Researcher: The target is a DUF427 domain-containing protein from Rhodospirillales: MTDESHRAEISMAGEPYVAKVAGVTVARSDRAMVLEEVYGEKSYPPVIYFPREDVAAESLQPTDHHSHCPIKGDASYFTVKADGEALENAAWTYPQPLPQAAAVKGYVAFYPDKVIVERA

The starting antibody Fv, numbered sequentially along each chain, is: VH: QVQLQQSGDDLVKPGASVKLSCKASGYRFTYSEMDWIKQRPGQGLEWIGRIYPKSRDTYYNEIFKGKATLTVDISSSTAYIQLSSLSSEDSAVYFCARLDPQEYTLDYWGQGTSVTVSS VL: DIQMTQSPASLSASVGETVTITCRTSGDVYGILAWYQQKQGKSPQLLVYNANNLADGVPSRFSGSGSVTQYTLKISSLQPEDFGNYYCQHGYLISFTFGGGTKVEIK

Modeller: All structures and outcomes here are computer predictions, with no binding measured.

Researcher: What does heavy Y31H/light Y49I do? Heavy Y31 grazes target P112, while light Y49 packs against and hydrogen-bonds to target H65.

Modeller: The pair is predicted to be harmful, so the starting design remains the parent. Heavy H31 sits closer to P112, but light I49 hardly reaches H65. Losing the tyrosine's hydrogen bond may matter, though either mutation could be responsible.

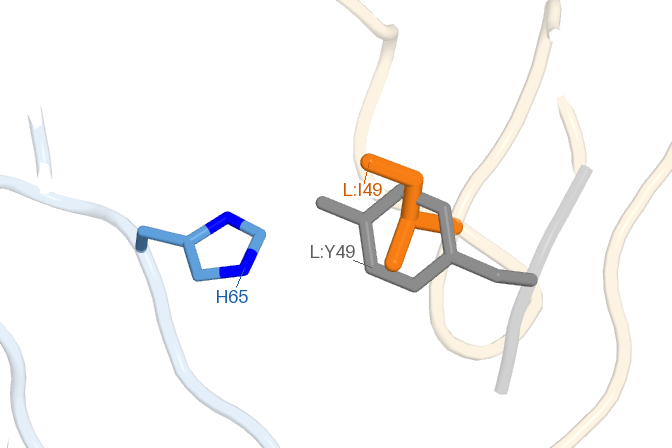
Light Y49I beside target H65, with the old side chain gray, the new one orange and target residues blue. The close-ups each come from a single predicted structure, whose polar contacts are dashed; the text counts only contacts that most of the models share.

Researcher: And heavy R98E? This CDR-H3 arginine forms a salt bridge with target D113.

Modeller: It is predicted to be very harmful, and the mutant cannot be placed reliably on the target. Glutamate probably replaces attraction to D113 with repulsion.

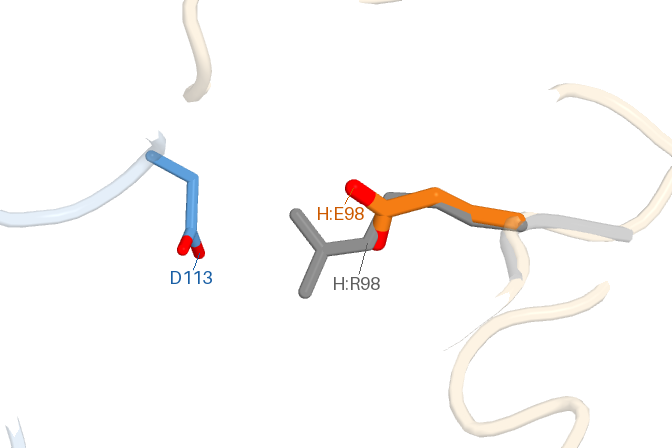
Heavy R98E near target D113, with the mutant overlaid on the parent's pose.

Researcher: What about heavy R28W/Y31E in CDR-H1? R28 rests on target I116, and Y31 brushes target P112.

Modeller: Together they are predicted to be severely harmful, leaving no trustworthy pose. Removing a positive charge and adding a negative one near target D113 may be unfavorable, but the two effects cannot be separated.

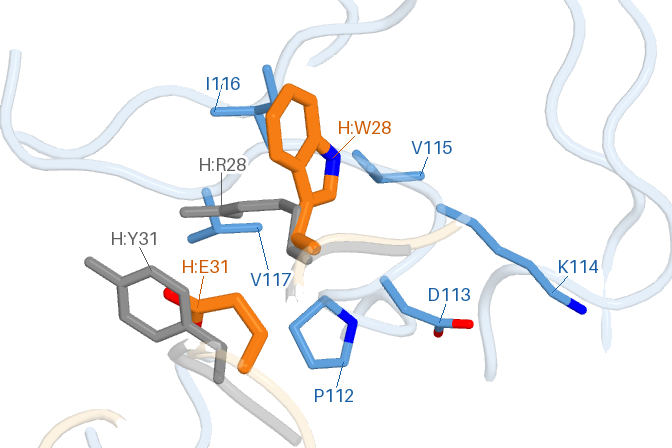
Heavy R28W/Y31E beside target residues P112 to V117.

Researcher: Suppose heavy R98, the partner of target D113, loses its side chain through R98G?

Modeller: That is predicted to be very harmful, again with an uncertain pose. Glycine adds no repelling charge, so the loss of the salt bridge itself likely matters.

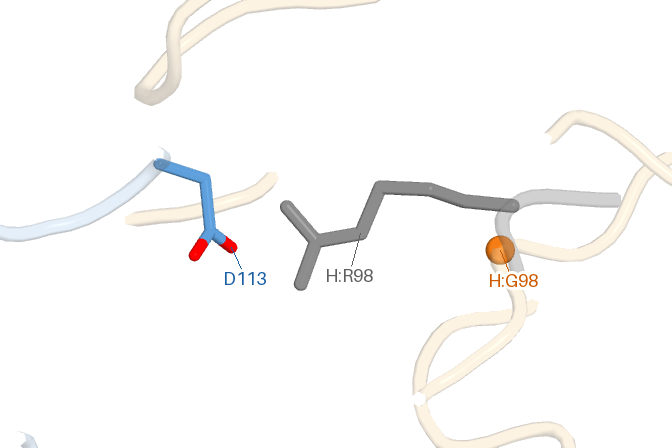
Heavy R98G near target D113.

Researcher: How does heavy Y59F/light L93F fare? Heavy Y59 lies against target K42 and hydrogen-bonds to the S43 backbone; light L93 touches target Y39.

Modeller: The mutant is predicted to be harmful. Light F93 spreads across target H6, E37, Y39 and Y44, while heavy F59 touches K42 and Y44 but lacks the hydroxyl for S43. Extra aromatic packing may not repay the contacts lost.

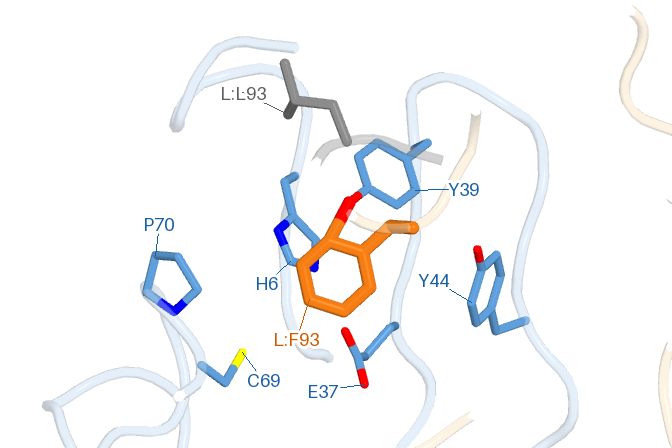
Light L93F among target H6, E37, Y39 and Y44, with the parent overlaid on the mutant's pose.

Researcher: What about heavy Y104H? This CDR-H3 tyrosine packs against target E37 and Y44 and hydrogen-bonds to E37.

Modeller: It is predicted to be helpful and becomes the parent. Histidine keeps the Y44 contact and gives up E37, while heavy R28 gains backbone hydrogen bonds at target P112 and D113. Perhaps the smaller ring lets the antibody settle differently; the local contacts alone do not explain the gain.

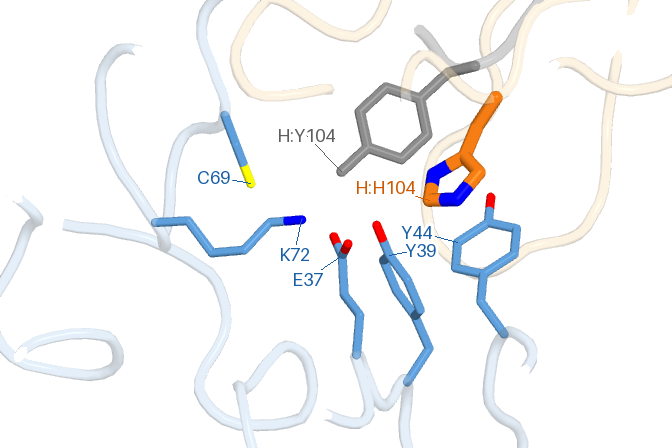
Heavy Y104H near target E37, Y39 and Y44.

Researcher: And light Y92L/I94Y in CDR-L3? In this parent, Y92 touches target H6 and Y39, and I94 touches target Y39 and K42.

Modeller: This pair is predicted to be helpful, and both mutations are carried forward. Light L92 keeps the same partners, while light Y94 stays against K42 and hydrogen-bonds to the Y39 backbone. That bond, impossible for an isoleucine side chain, may contribute, though neither mutation is isolated.

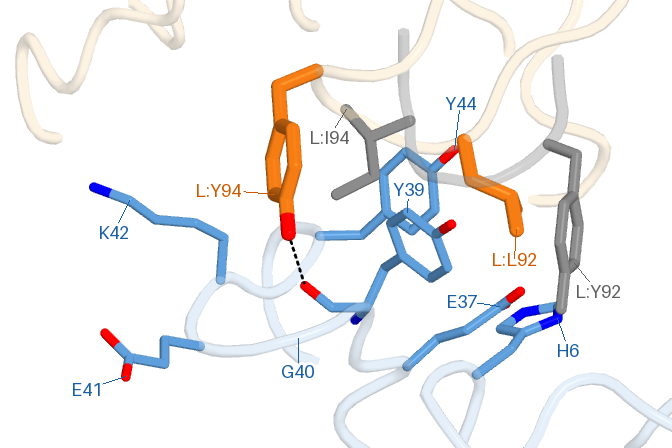
Light Y92L/I94Y beside target H6, Y39 and K42.

Researcher: What happens with heavy E103D/light I32L? Heavy E103 hydrogen-bonds to target H65 and Y77, and light I32 rests on target P70.

Modeller: The combination is predicted to be strongly harmful. Light L32 still covers P70, but heavy D103 loses both bonds and only skims target S67, Y77 and Y111. The shorter acid is the likelier cause.

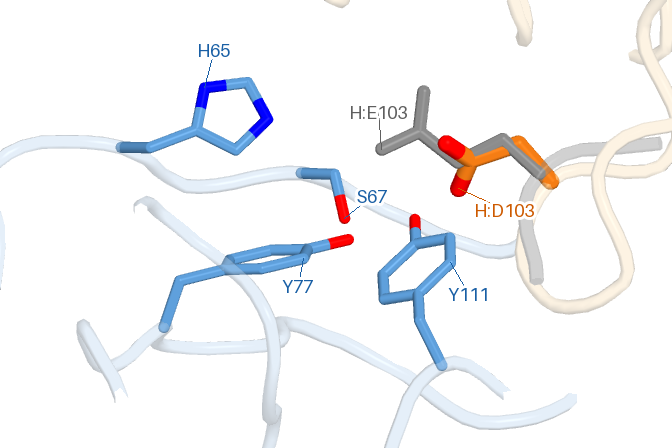
Heavy E103D near target H65, S67, Y77 and Y111.

Researcher: Then what does heavy E103D do alone, at that same contact with target H65 and Y77?

Modeller: By itself it is predicted to be very harmful, with the same bonds missing. Aspartate keeps the charge but is a methylene shorter, so reach appears essential.

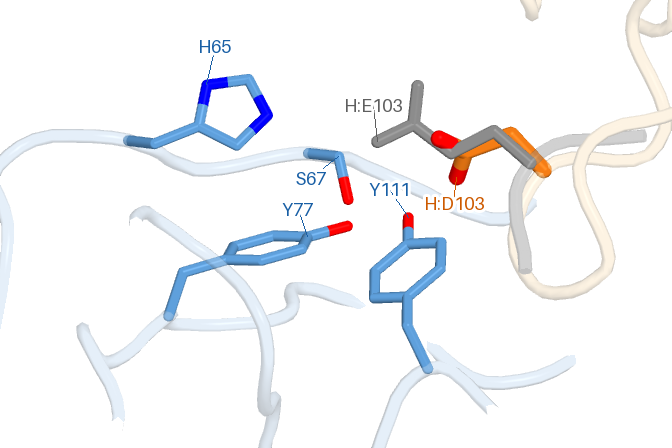
Heavy E103D as a single mutation, with target H65, S67, Y77 and Y111.

Researcher: And light L93I? The leucine now lies along target Y39, K42, S43 and Y44, with its backbone hydrogen-bonded to Y44.

Modeller: The swap is predicted to be harmless, with no real gain, so the parent stays. Isoleucine preserves those contacts and adds target V38, though light Y94 loses its bond to Y39. The similar size probably makes the exchange easy.

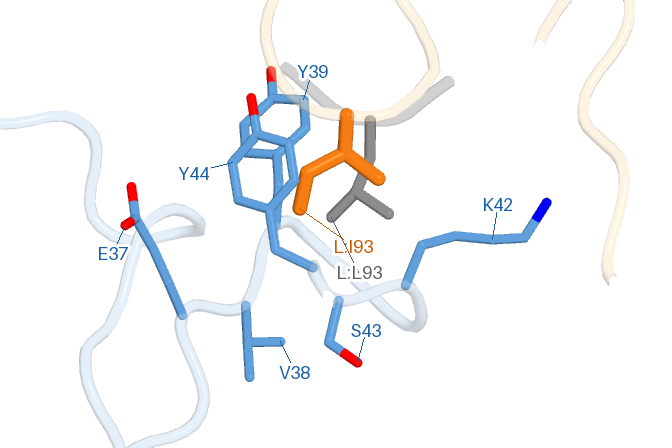
Light L93I beside target V38, Y39, K42, S43 and Y44.

Researcher: What of heavy H104R/light L92Y? Heavy H104 touches target Y44, and light L92 touches target H6 and Y39.

Modeller: This mutant is predicted to be highly harmful. Heavy R104 still meets Y44, and light Y92 touches target D3 and hydrogen-bonds to H6, but light L93 loses K42 and S43. The long arginine may fit poorly where a compact ring sat, though blame cannot be assigned.

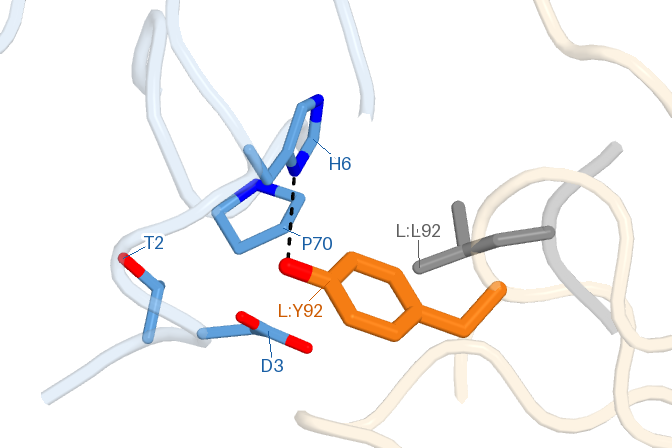
Light L92Y near target T2, D3, H6 and P70, with the parent overlaid on the mutant's pose.

Researcher: How about heavy L99F, where the CDR-H3 leucine leans on target Y44?

Modeller: The change is predicted to be very harmful. Phenylalanine still contacts Y44, but heavy P101 shifts from target Y111 and P112 toward Y44. The bulkier ring seems to displace the loop.

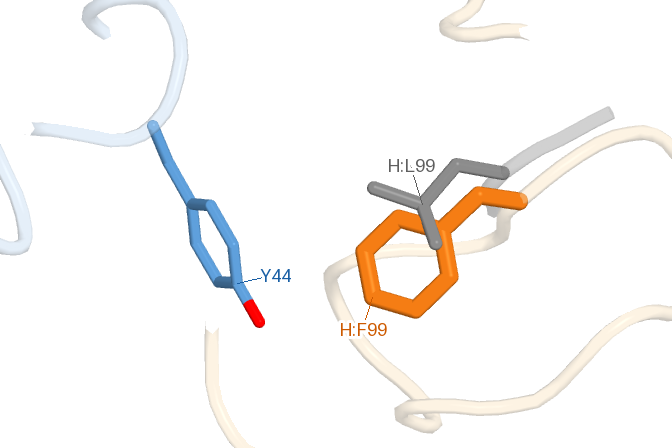
Heavy L99F beside target Y44.

Researcher: And light L92S, at the leucine against target H6 and Y39?

Modeller: Serine is predicted to be harmful. It keeps Y39 but loses H6, probably being too small to span both as leucine does.

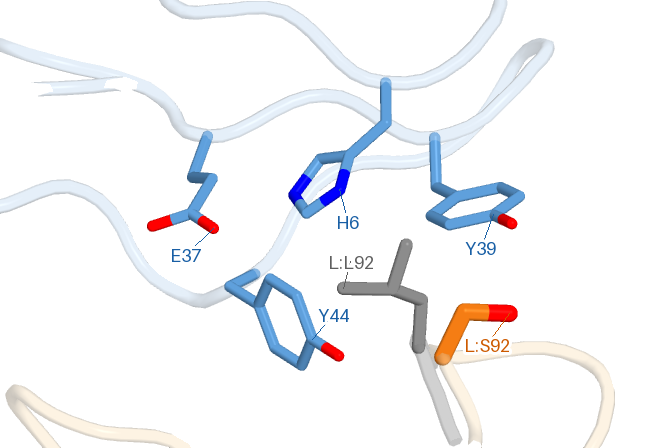
Light L92S near target H6, E37, Y39 and Y44.

Researcher: What about light L92Y/L93D? L92 contacts target H6 and Y39, while L93 packs along target Y39 and K42 to Y44 and bonds to Y44 through its backbone.

Modeller: The pair is predicted to be helpful and becomes the parent. Light Y92 packs on target S5, H6 and Y39 and hydrogen-bonds with the H6 backbone, while light D93 retains only Y39. Heavy H104 reaches target E37, and heavy E103 trades target H65 for S67. The smaller residue at 93 may let the tyrosine settle, but L92Y's effect alone is unknown.

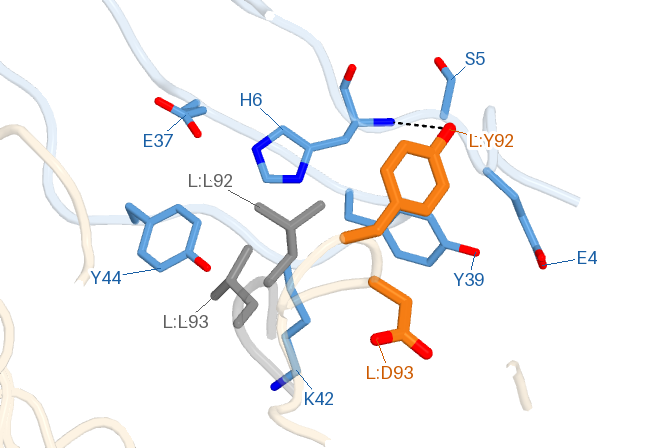
Light L92Y/L93D among target S5, H6, Y39, K42 and Y44.

Researcher: Which design is best overall?

Modeller: That last mutant, predicted to be far better than the start. It carries heavy Y104H and light L93D/I94Y, with light Y92 restored: VH: QVQLQQSGDDLVKPGASVKLSCKASGYRFTYSEMDWIKQRPGQGLEWIGRIYPKSRDTYYNEIFKGKATLTVDISSSTAYIQLSSLSSEDSAVYFCARLDPQEHTLDYWGQGTSVTVSS VL: DIQMTQSPASLSASVGETVTITCRTSGDVYGILAWYQQKQGKSPQLLVYNANNLADGVPSRFSGSGSVTQYTLKISSLQPEDFGNYYCQHGYDYSFTFGGGTKVEIK

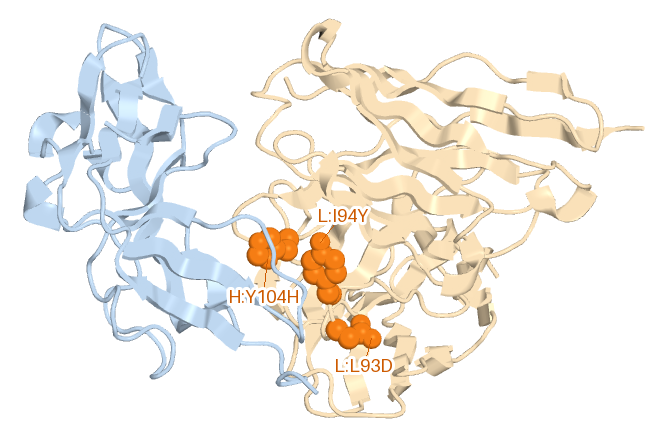
The final complex, with the target pale blue, the binder pale orange and side chains that differ from the start as orange spheres.

Researcher: So what does this target want from a binder?

Modeller: The predictions favor arginine at heavy 98 for target D113 and glutamate at heavy 103, long enough to reach target Y77 and H65 or S67. Against target Y44, they prefer moderate bulk: leucine at heavy 99 and histidine at heavy 104. Heavy R28 bonds to the target backbone around D113, while heavy D100 to Q102, never varied, pack on target Y111.

On the light chain, they favor a large residue at 92 covering target H6 and Y39, and tyrosine at 94 near target K42, though its support comes from a double mutant. Position 93 accepts leucine, isoleucine or, alongside Y92, aspartate. They argue against losing heavy R98, shortening heavy E103, enlarging heavy L99 to phenylalanine or shrinking light 92 to serine.